Student: The target is Immunity protein 8 from Bacillales: MKLIVPELKGLHIISEDWGESLDNFWIQLHADIGTKGKEDVDIFVVYVVSPSRLQGCDIEVGRGLFIMSDFNISLLEQKIKHLLENCKRKTWEETALAINRYAYWDYENYQENS

The starting binder is this nanobody, numbered sequentially along its chain: EVQLVESGGGLVQPGGSLTLSCAASGFTFSEYNLAWYRQAPGKKRELVAGIFRNGYPIYMDSVKGRFTISRDNAKNSVYLQMNSLRAEDTAVYYCAALRLNDKSTPYWGQGTLVTVSS

Computed backbone of the complex, before any changes:
């Protein structure tokens, strides 16, 4: 059985919300993820959040939140690559839905491969 | 003993440049995030720019494109290059070192005065 192998092709900061100190951040990124060996990507929205931003919450939904004590984009990249190892599926839609467990699949930004 | 010593402040005209330096001792510099804060008269101390231990820099919107933060772990030093200075940049600038889950941080310097005036 041939599986789609997802591959992280880019990771881009979209917005940054820094507090009064370096240990207080909420960063939105786009992860460009596509099939290994192909150039097409879909955008998946993720957030890097400092532990300090979660203080005072009664309850919060953690989907798409990567909790990081010190901001380190290389650690986010490594973590996403590791998570993608468990997202291989028979079709791209099924693969993207598996990735969607960890991130927000932004279908509106889908770019058609000609 | 932990020390952070800022230098390079002074009086400069609008549009001018200054380089601030901060020399650190008493801790393992490469394991800490470094930052420059500033405090203008009558205002709260605010973050200006930071540089994480992995070398990734961040800048507040008010200084993006004008200020550049850098660190030299071999010299235990962090720098702030300030270009295109404006009157609103007038403040005491503080060097800080911090590490998440270390309640003894941030470590603070004593500050260096930057005055931007005609």
């Amino acid at each position: 059985m041939k599986l789609i192998v997802p591959e992280l092709k880019g990771l881009h900061i979209i917005s940054e919300d820094w507090g009064e100190s370096l240990d207080n951040f909420w960063i939105q990124l786009h992860a460009d993820i596509g099939t290994k060996g192909k150039e097409d990507v879909d955008i998946f929205v993720v957030y890097v959040v400092s532990p300090s931003r979660l203080q005072g919450c009664d309850i919060e939904v953690g989907r798409g939140l990567f909790i990081m004590s010190d901001f380190n984009i290389s650690l986010l990249e490594q973590k996403i690559k590791h998570l993608l190892e468990n997202c291989k599926r028979k079709t791209w839609e099924e693969t993207a839905l598996a990735i969607n467990r960890y991130a927000y699949w932004d279908y509106e930004n889908y770019q058609e491969n000609s | 003993e932990v020390q952070l010593v800022e230098s390079g402040g002074g009086l400069v005209q609008p549009g001018g440049s200054l380089t601030l330096s901060c020399a650190a001792s008493g801790f393992t510099f490469s394991e800490y995030n470094l930052a420059w804060y500033r405090q203008a008269p009558g205002k709260k101390r605010e973050l200006v720019a930071g540089i994480f231990r992995n070398g990734y820099p961040i800048y507040m919107d008010s200084v993006k494109g004008r200020f550049t933060i850098s660190r030299d772990n071999a010299k235990n030093s962090v720098y702030l290059q300030m270009n295109s200075l404006r009157a609103e940049d007038t403040a005491v600038y503080y060097c800080a070192a911090l590490r998440l889950n270390d309640k003894s941080t941030p470590y603070w310097g004593q500050g260096t005065l930057v005055t931007v005036s005609s």

Tutor: All structures and effects of sequence changes discussed here come from a model's predictions, not from measurements.

Student: What happens with Arg53→Leu and Tyr56→Phe in the binder's CDR2 loop?

Tutor: Predicted affinity decreases. In the starting binder, Arg53 forms a salt bridge with target Asp70, while Tyr56 rests against target Ile13 and Phe71. Leucine removes the charge and phenylalanine the hydroxyl. Either loss could matter, but the model cannot place this variant reliably, so its contacts are unknown.

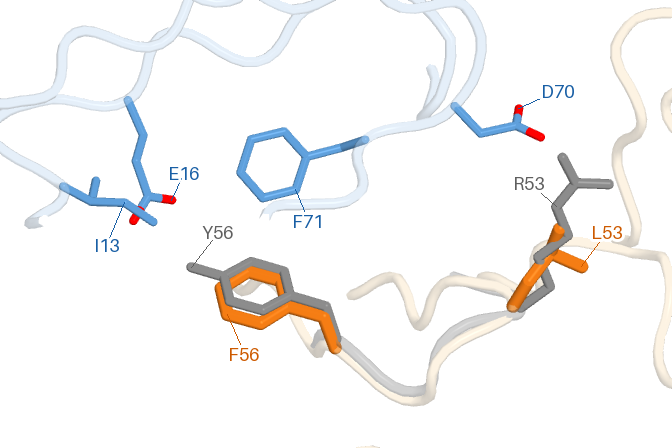
Arg53→Leu and Tyr56→Phe are overlaid on the earlier design's pose near target Ile13, Glu16, Asp70 and Phe71, with old side chains gray, new ones orange and target residues blue. These views use one predicted model apiece and draw its polar contacts as dashes; the text counts only contacts that most of the models share.

Student: What about Tyr56→Ile with Ile58→Leu?

Tutor: Computed binding goes down relative to the start. Binder Ile58 normally lies against target Trp18 and Leu22, extending the hydrophobic contact made by Tyr56. Both replacements are hydrophobic too, yet no dependable arrangement emerges, which suggests that side-chain shape matters here.

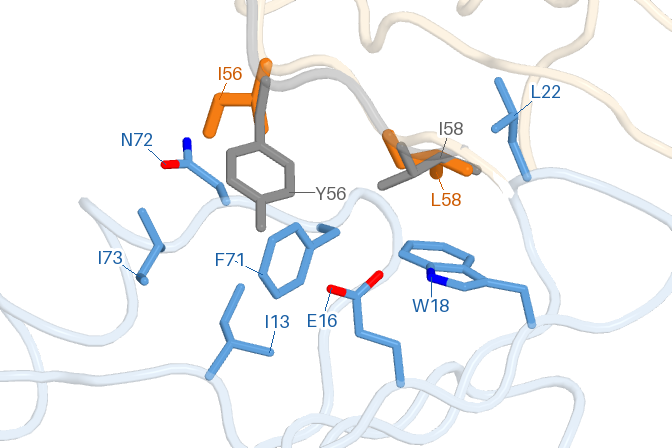
Tyr56→Ile and Ile58→Leu appear with target residues including Ile13, Trp18, Leu22 and Phe71.

Student: And Phe52→Ser with Leu100→His?

Tutor: The calculation disfavors that pair. Binder Phe52 sits among target Trp18, Leu22, Asp70 and Phe71, and Leu100, in CDR3, meets target Asp23 and Ser69. Making both more polar plausibly costs nonpolar packing, though the variant's position is uncertain and the two effects cannot be separated.

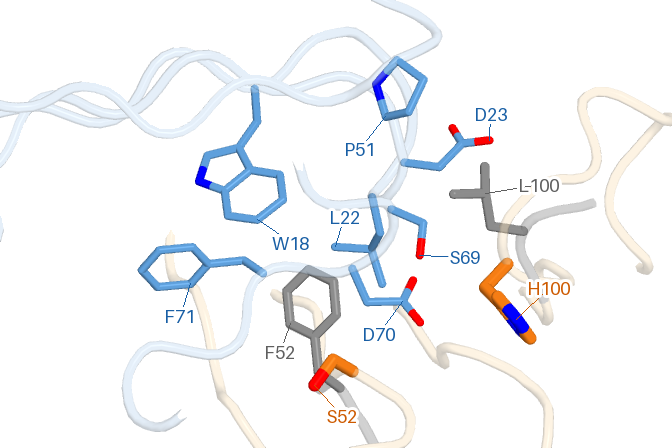
Phe52→Ser and Leu100→His are shown near target Trp18, Leu22, Asp23, Ser69, Asp70 and Phe71.

Student: How does Leu100→Val fare alone?

Tutor: Predicted affinity increases, and this variant becomes the current lead. Where leucine touches target Asp23 and Ser69, valine touches Ser69 and Asp70. Its shorter side chain, branched close to the backbone, may fit more comfortably against that target loop.

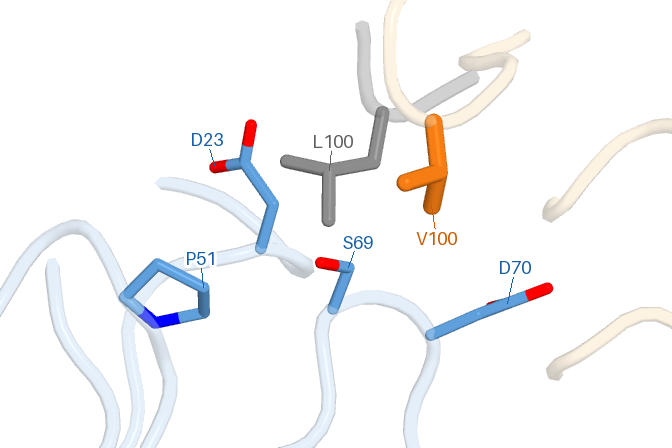
Leu100→Val is drawn with target Asp23, Pro51, Ser69 and Asp70.

Student: With Val100 in place, what does Gly50→Lys do?

Tutor: It is predicted to weaken binding greatly. Gly50, in the binder's CDR2, only grazes target Leu22, and with lysine the model finds no convincing complex. Glycine has no side chain, so a long, charged replacement may crowd the space that leucine occupies.

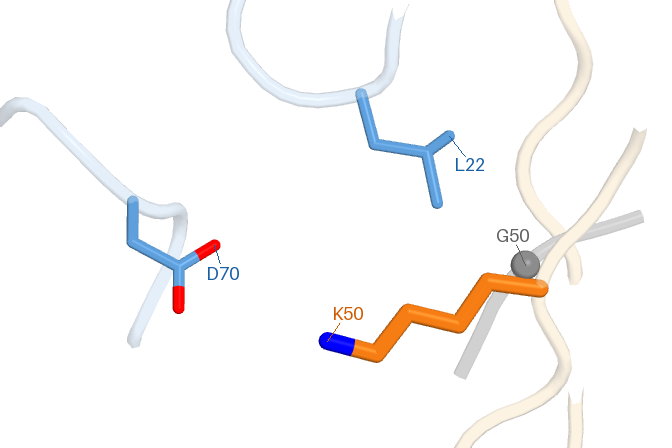
Gly50→Lys appears beside target Leu22 and Asp70.

Student: What about Asn33→Tyr in CDR1, together with Phe52→Leu?

Tutor: By the model, that variant is less likely to bind than the current lead. Binder Asn33 hydrogen-bonds to target Asp70, whereas tyrosine simply leans on Asp70 and Leu22. Leucine at 52 keeps target Phe71 but gives up Trp18 and Leu22. Binder Ala35 and Ile58 also lose target Leu22, so looser packing around that residue may be the cost.

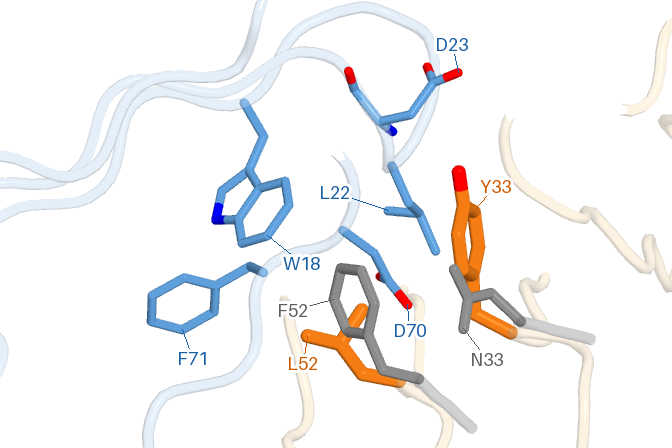
Asn33→Tyr and Phe52→Leu are shown with target Trp18, Leu22, Asp23, Asp70 and Phe71.

Student: And Asn33→Met with Gly50→Ile?

Tutor: Computed binding goes down sharply, and the binder's placement becomes unreliable. Methionine is a poor substitute for asparagine's hydrogen bond to target Asp70, and isoleucine adds bulk near target Leu22. Crowding at binder position 50 would agree with the lysine result, although this pair does not isolate it.

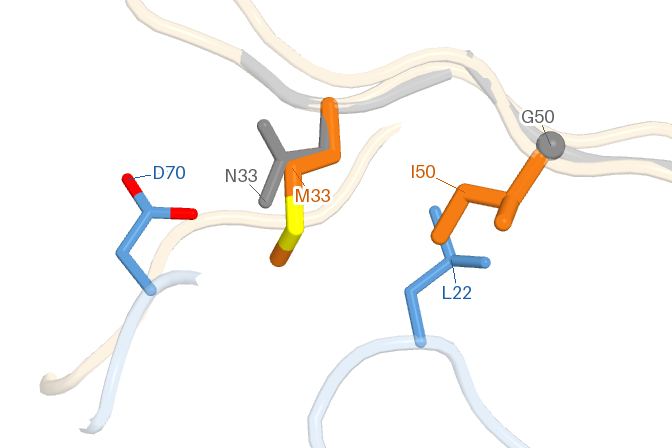
Asn33→Met and Gly50→Ile are superimposed on the earlier design's pose beside target Leu22 and Asp70.

Student: What comes of Leu34→Asn with Phe52→Tyr?

Tutor: Predicted affinity decreases. Binder position 34, in CDR1, hardly reaches target Leu22 with either residue. Tyrosine at 52 hydrogen-bonds to the backbone of target Leu22 and contacts Leu22, Asp70 and Phe71, but loses Trp18. Binder Val100 also parts from target Asp70. The new bond apparently fails to offset these losses, or asparagine at 34 carries its own cost.

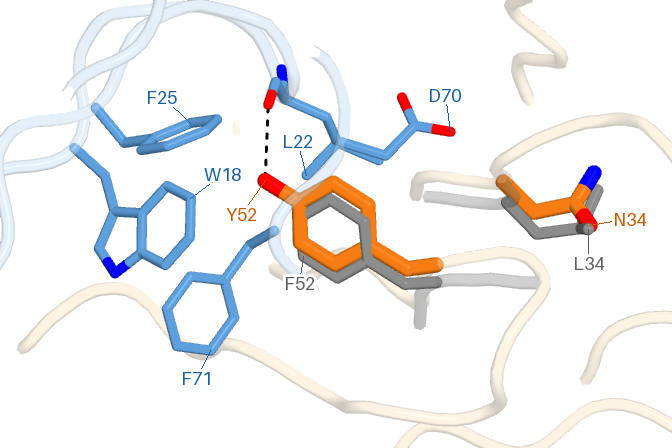
Leu34→Asn and Phe52→Tyr are drawn with target Trp18, Leu22, Phe25, Asp70 and Phe71.

Student: How about Arg53→Tyr with Tyr56→Val?

Tutor: This pair is strongly disfavored by the calculation. Tyrosine cannot reproduce arginine's salt bridge to target Asp70, and valine offers target Ile13 and Phe71 much less surface than an aromatic ring. That reasoning rests on the old contacts, since the new geometry is too uncertain to read.

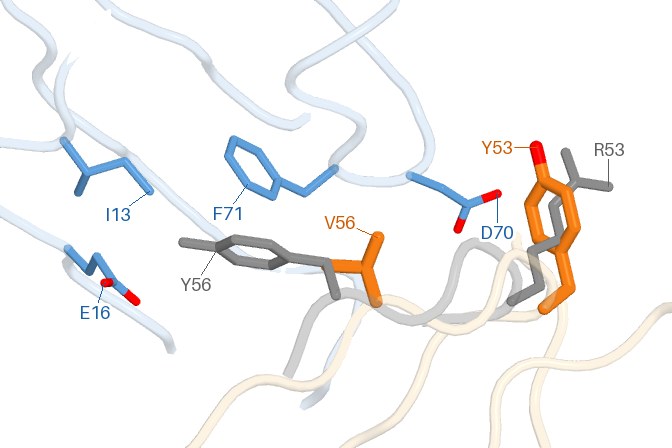
Arg53→Tyr and Tyr56→Val appear with target Ile13, Glu16, Asp70 and Phe71.

Student: What does Gly50→Asn do by itself?

Tutor: Predicted affinity falls steeply, with no trustworthy binding arrangement. Even a modest, neutral side chain is poorly tolerated where glycine skims target Leu22. Charged, hydrophobic and polar replacements now point the same way, suggesting a lack of room or a backbone shape that needs glycine.

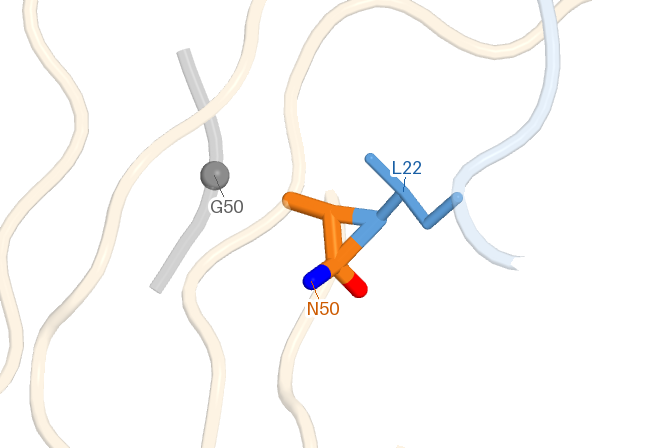
Gly50→Asn is shown next to target Leu22.

Student: And Arg53→Lys with Ile58→Trp?

Tutor: The model rates this variant much less likely to bind and cannot settle where it sits. Lysine retains the positive charge that pairs with target Asp70, but tryptophan is far larger than the isoleucine against target Trp18 and Leu22. Excess bulk is a plausible cause, though both changes may contribute.

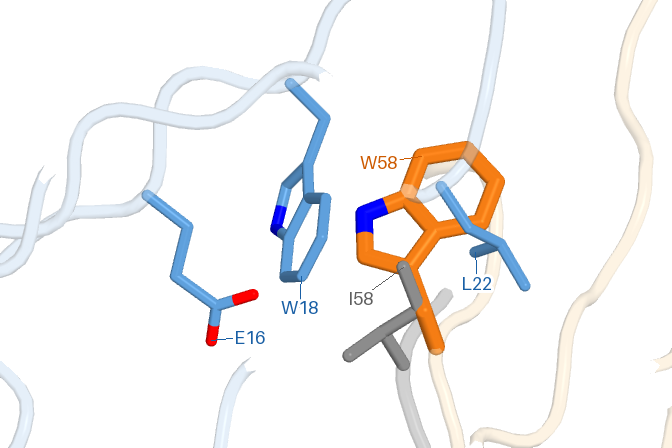
Ile58→Trp is drawn near target Glu16, Trp18 and Leu22.

Student: What if Arg53→Lys comes with Val100→Thr instead?

Tutor: Computed binding goes down against the current lead. Lysine keeps the salt bridge to target Asp70. Threonine still touches target Ser69 and trades valine's packing against Asp70 for a hydrogen bond, while binder Ala35 loses target Leu22. An added hydrogen bond need not help, since polar groups must shed water to form it.

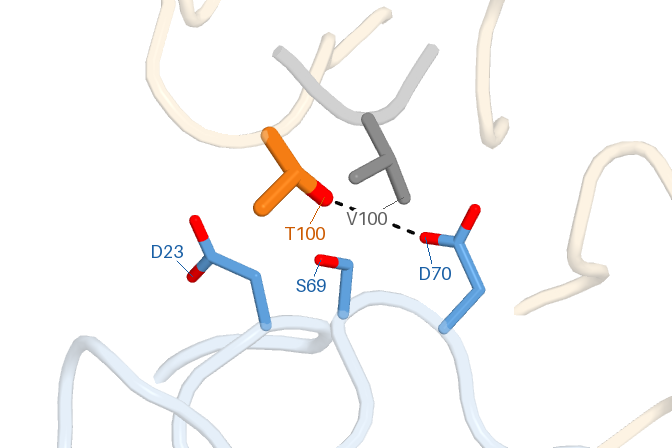
Val100→Thr appears with target Asp23, Ser69 and Asp70.

Student: What about Leu34→Trp with Ile58→Met?

Tutor: Together they are predicted to strengthen binding, and both join Val100 in the current lead. Tryptophan, like leucine, only brushes target Leu22, and methionine meets the same target Trp18 and Leu22 as isoleucine. The contacts therefore do not explain the gain. Flexible methionine might fit better, or tryptophan might act within the nanobody, but neither can be credited alone.

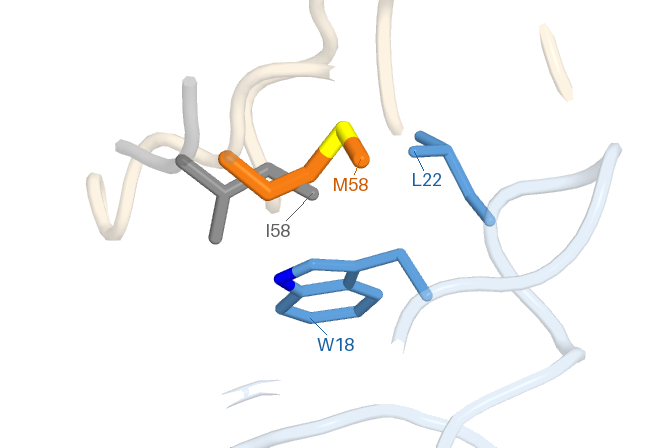
Ile58→Met is shown against target Trp18 and Leu22.

Student: On that background, how does Phe52→Val do?

Tutor: Predicted affinity decreases. Phenylalanine spans target Trp18, Leu22 and Phe71, whereas valine makes only glancing contact with Phe71. Binder Tyr56 picks up target Trp18, but that seems insufficient to replace the missing ring.

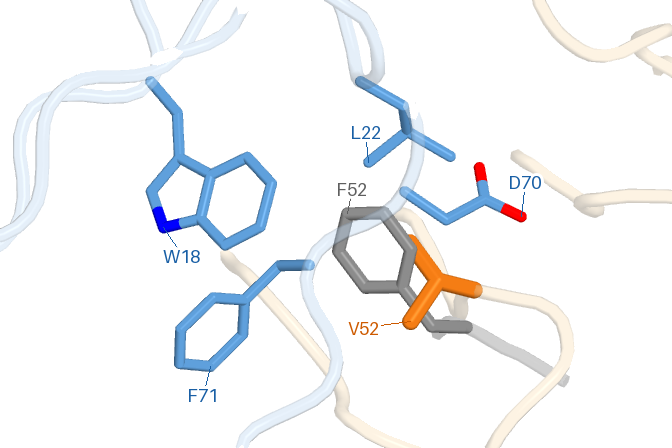
Phe52→Val is drawn among target Trp18, Leu22, Asp70 and Phe71.

Student: And Met58→Val?

Tutor: Computed binding drops by a large margin. Valine still reaches target Trp18 and Leu22, but Leu47 in the binder's framework loses target Glu20 and Ser21. The shorter side chain may shift how the nanobody sits, disturbing contacts beyond its own.

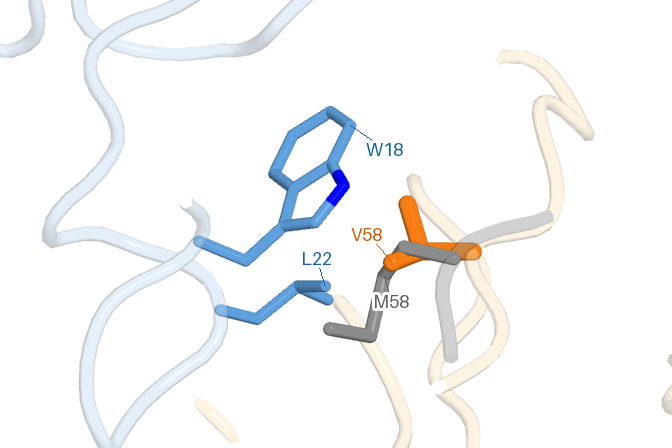
Met58→Val appears beside target Trp18 and Leu22.

Student: What does Ala35→Leu in CDR1 do?

Tutor: It is disfavored by the calculation. Alanine touches target Leu22, and leucine adds Ser21. Binder Asn33 also gains target Leu22, but binder Leu98 loses it, and binder Asn54 loses its hydrogen bond to target Asn72. The extra bulk seems to win some contacts by displacing others.

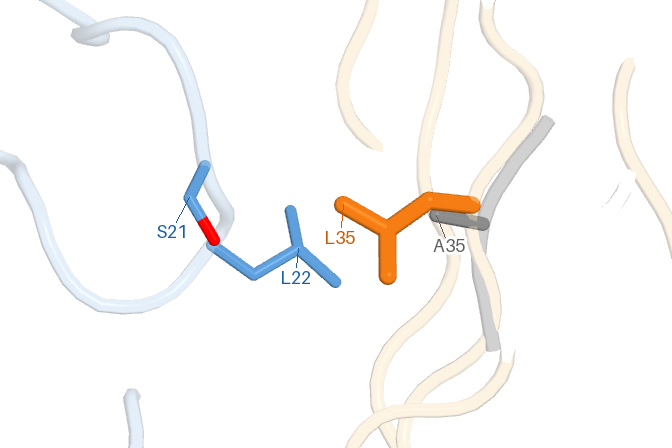
Ala35→Leu is shown with target Ser21 and Leu22.

Student: How about Asn54→Thr in CDR2?

Tutor: Computed binding goes up, and Thr54 enters the current lead. Asparagine both touches and hydrogen-bonds to target Asn72, while threonine keeps only the packing. Those contacts do not account for the improvement, though the compact, branched side chain may suit the binder's loop better.

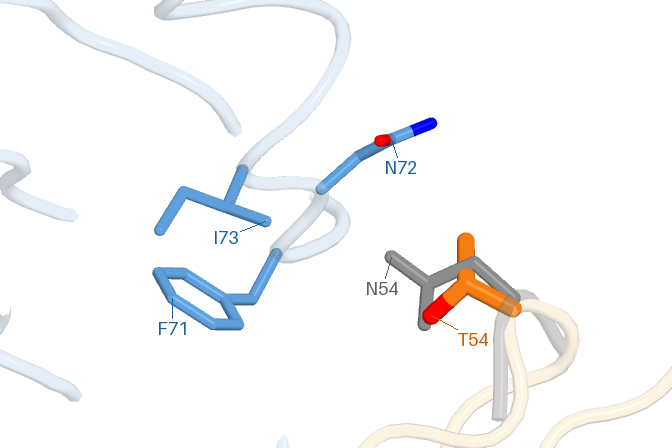
Asn54→Thr is drawn near target Phe71, Asn72 and Ile73.

Student: And Asn33→Asp with Ile51→Thr?

Tutor: Predicted affinity is about unchanged, so the current lead stays. Aspartate replaces the hydrogen bond to target Asp70 with a nearby like charge, and binder position 51 remains at the fringe of target Leu22. One would expect repulsion between the aspartates, and the contacts do not reveal why the pair is tolerated.

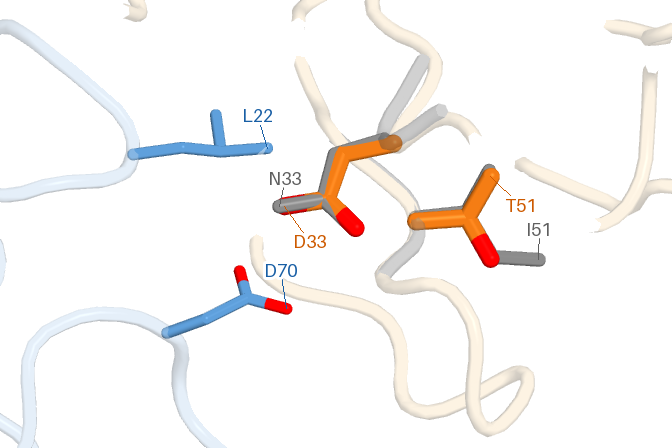
Asn33→Asp and Ile51→Thr appear with target Leu22 and Asp70.

Student: Which design ranks highest overall?

Tutor: The one carrying Leu34→Trp, Asn54→Thr, Ile58→Met and Leu100→Val. Its predicted binding is far better than the start's, and the model is moderately confident of its interface. Its sequence is: EVQLVESGGGLVQPGGSLTLSCAASGFTFSEYNWAWYRQAPGKKRELVAGIFRTGYPMYMDSVKGRFTISRDNAKNSVYLQMNSLRAEDTAVYYCAALRVNDKSTPYWGQGTLVTVSS

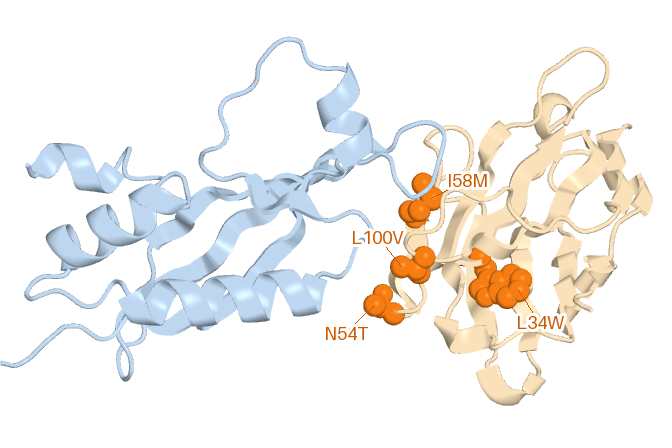
The whole complex shows the target in pale blue and the binder in pale orange, with side chains that differ from the start as orange spheres.

Student: So what does this target want from a binder?

Tutor: The predictions favor well-fitted hydrophobic cover over target Trp18, Leu22 and Phe71. That means phenylalanine at binder position 52 and methionine at 58, the latter favored in company with Trp34. Binder Tyr56 lies against target Ile13 and Phe71 and hydrogen-bonds to Glu16. Binder Leu47 and Leu98 help surround target Leu22, binder Met60 meets target Gly19, and binder Asn101 hydrogen-bonds to target Ser69, though no variant alters those four.

Around target Asp70, the favored binder offers a salt bridge from Arg53, compact packing from Val100 and a hydrogen bond from Asn33. That bond appears dispensable in one pairing, and Arg53 is only ever changed alongside another residue. Beside target Asn72, threonine is preferred to asparagine at binder position 54.

The predictions argue against adding a side chain at binder position 50, enlarging Ala35 to leucine, removing the ring at 52 or shortening Met58 to valine. Across these variants, they seem to reward fit more consistently than extra hydrogen bonds.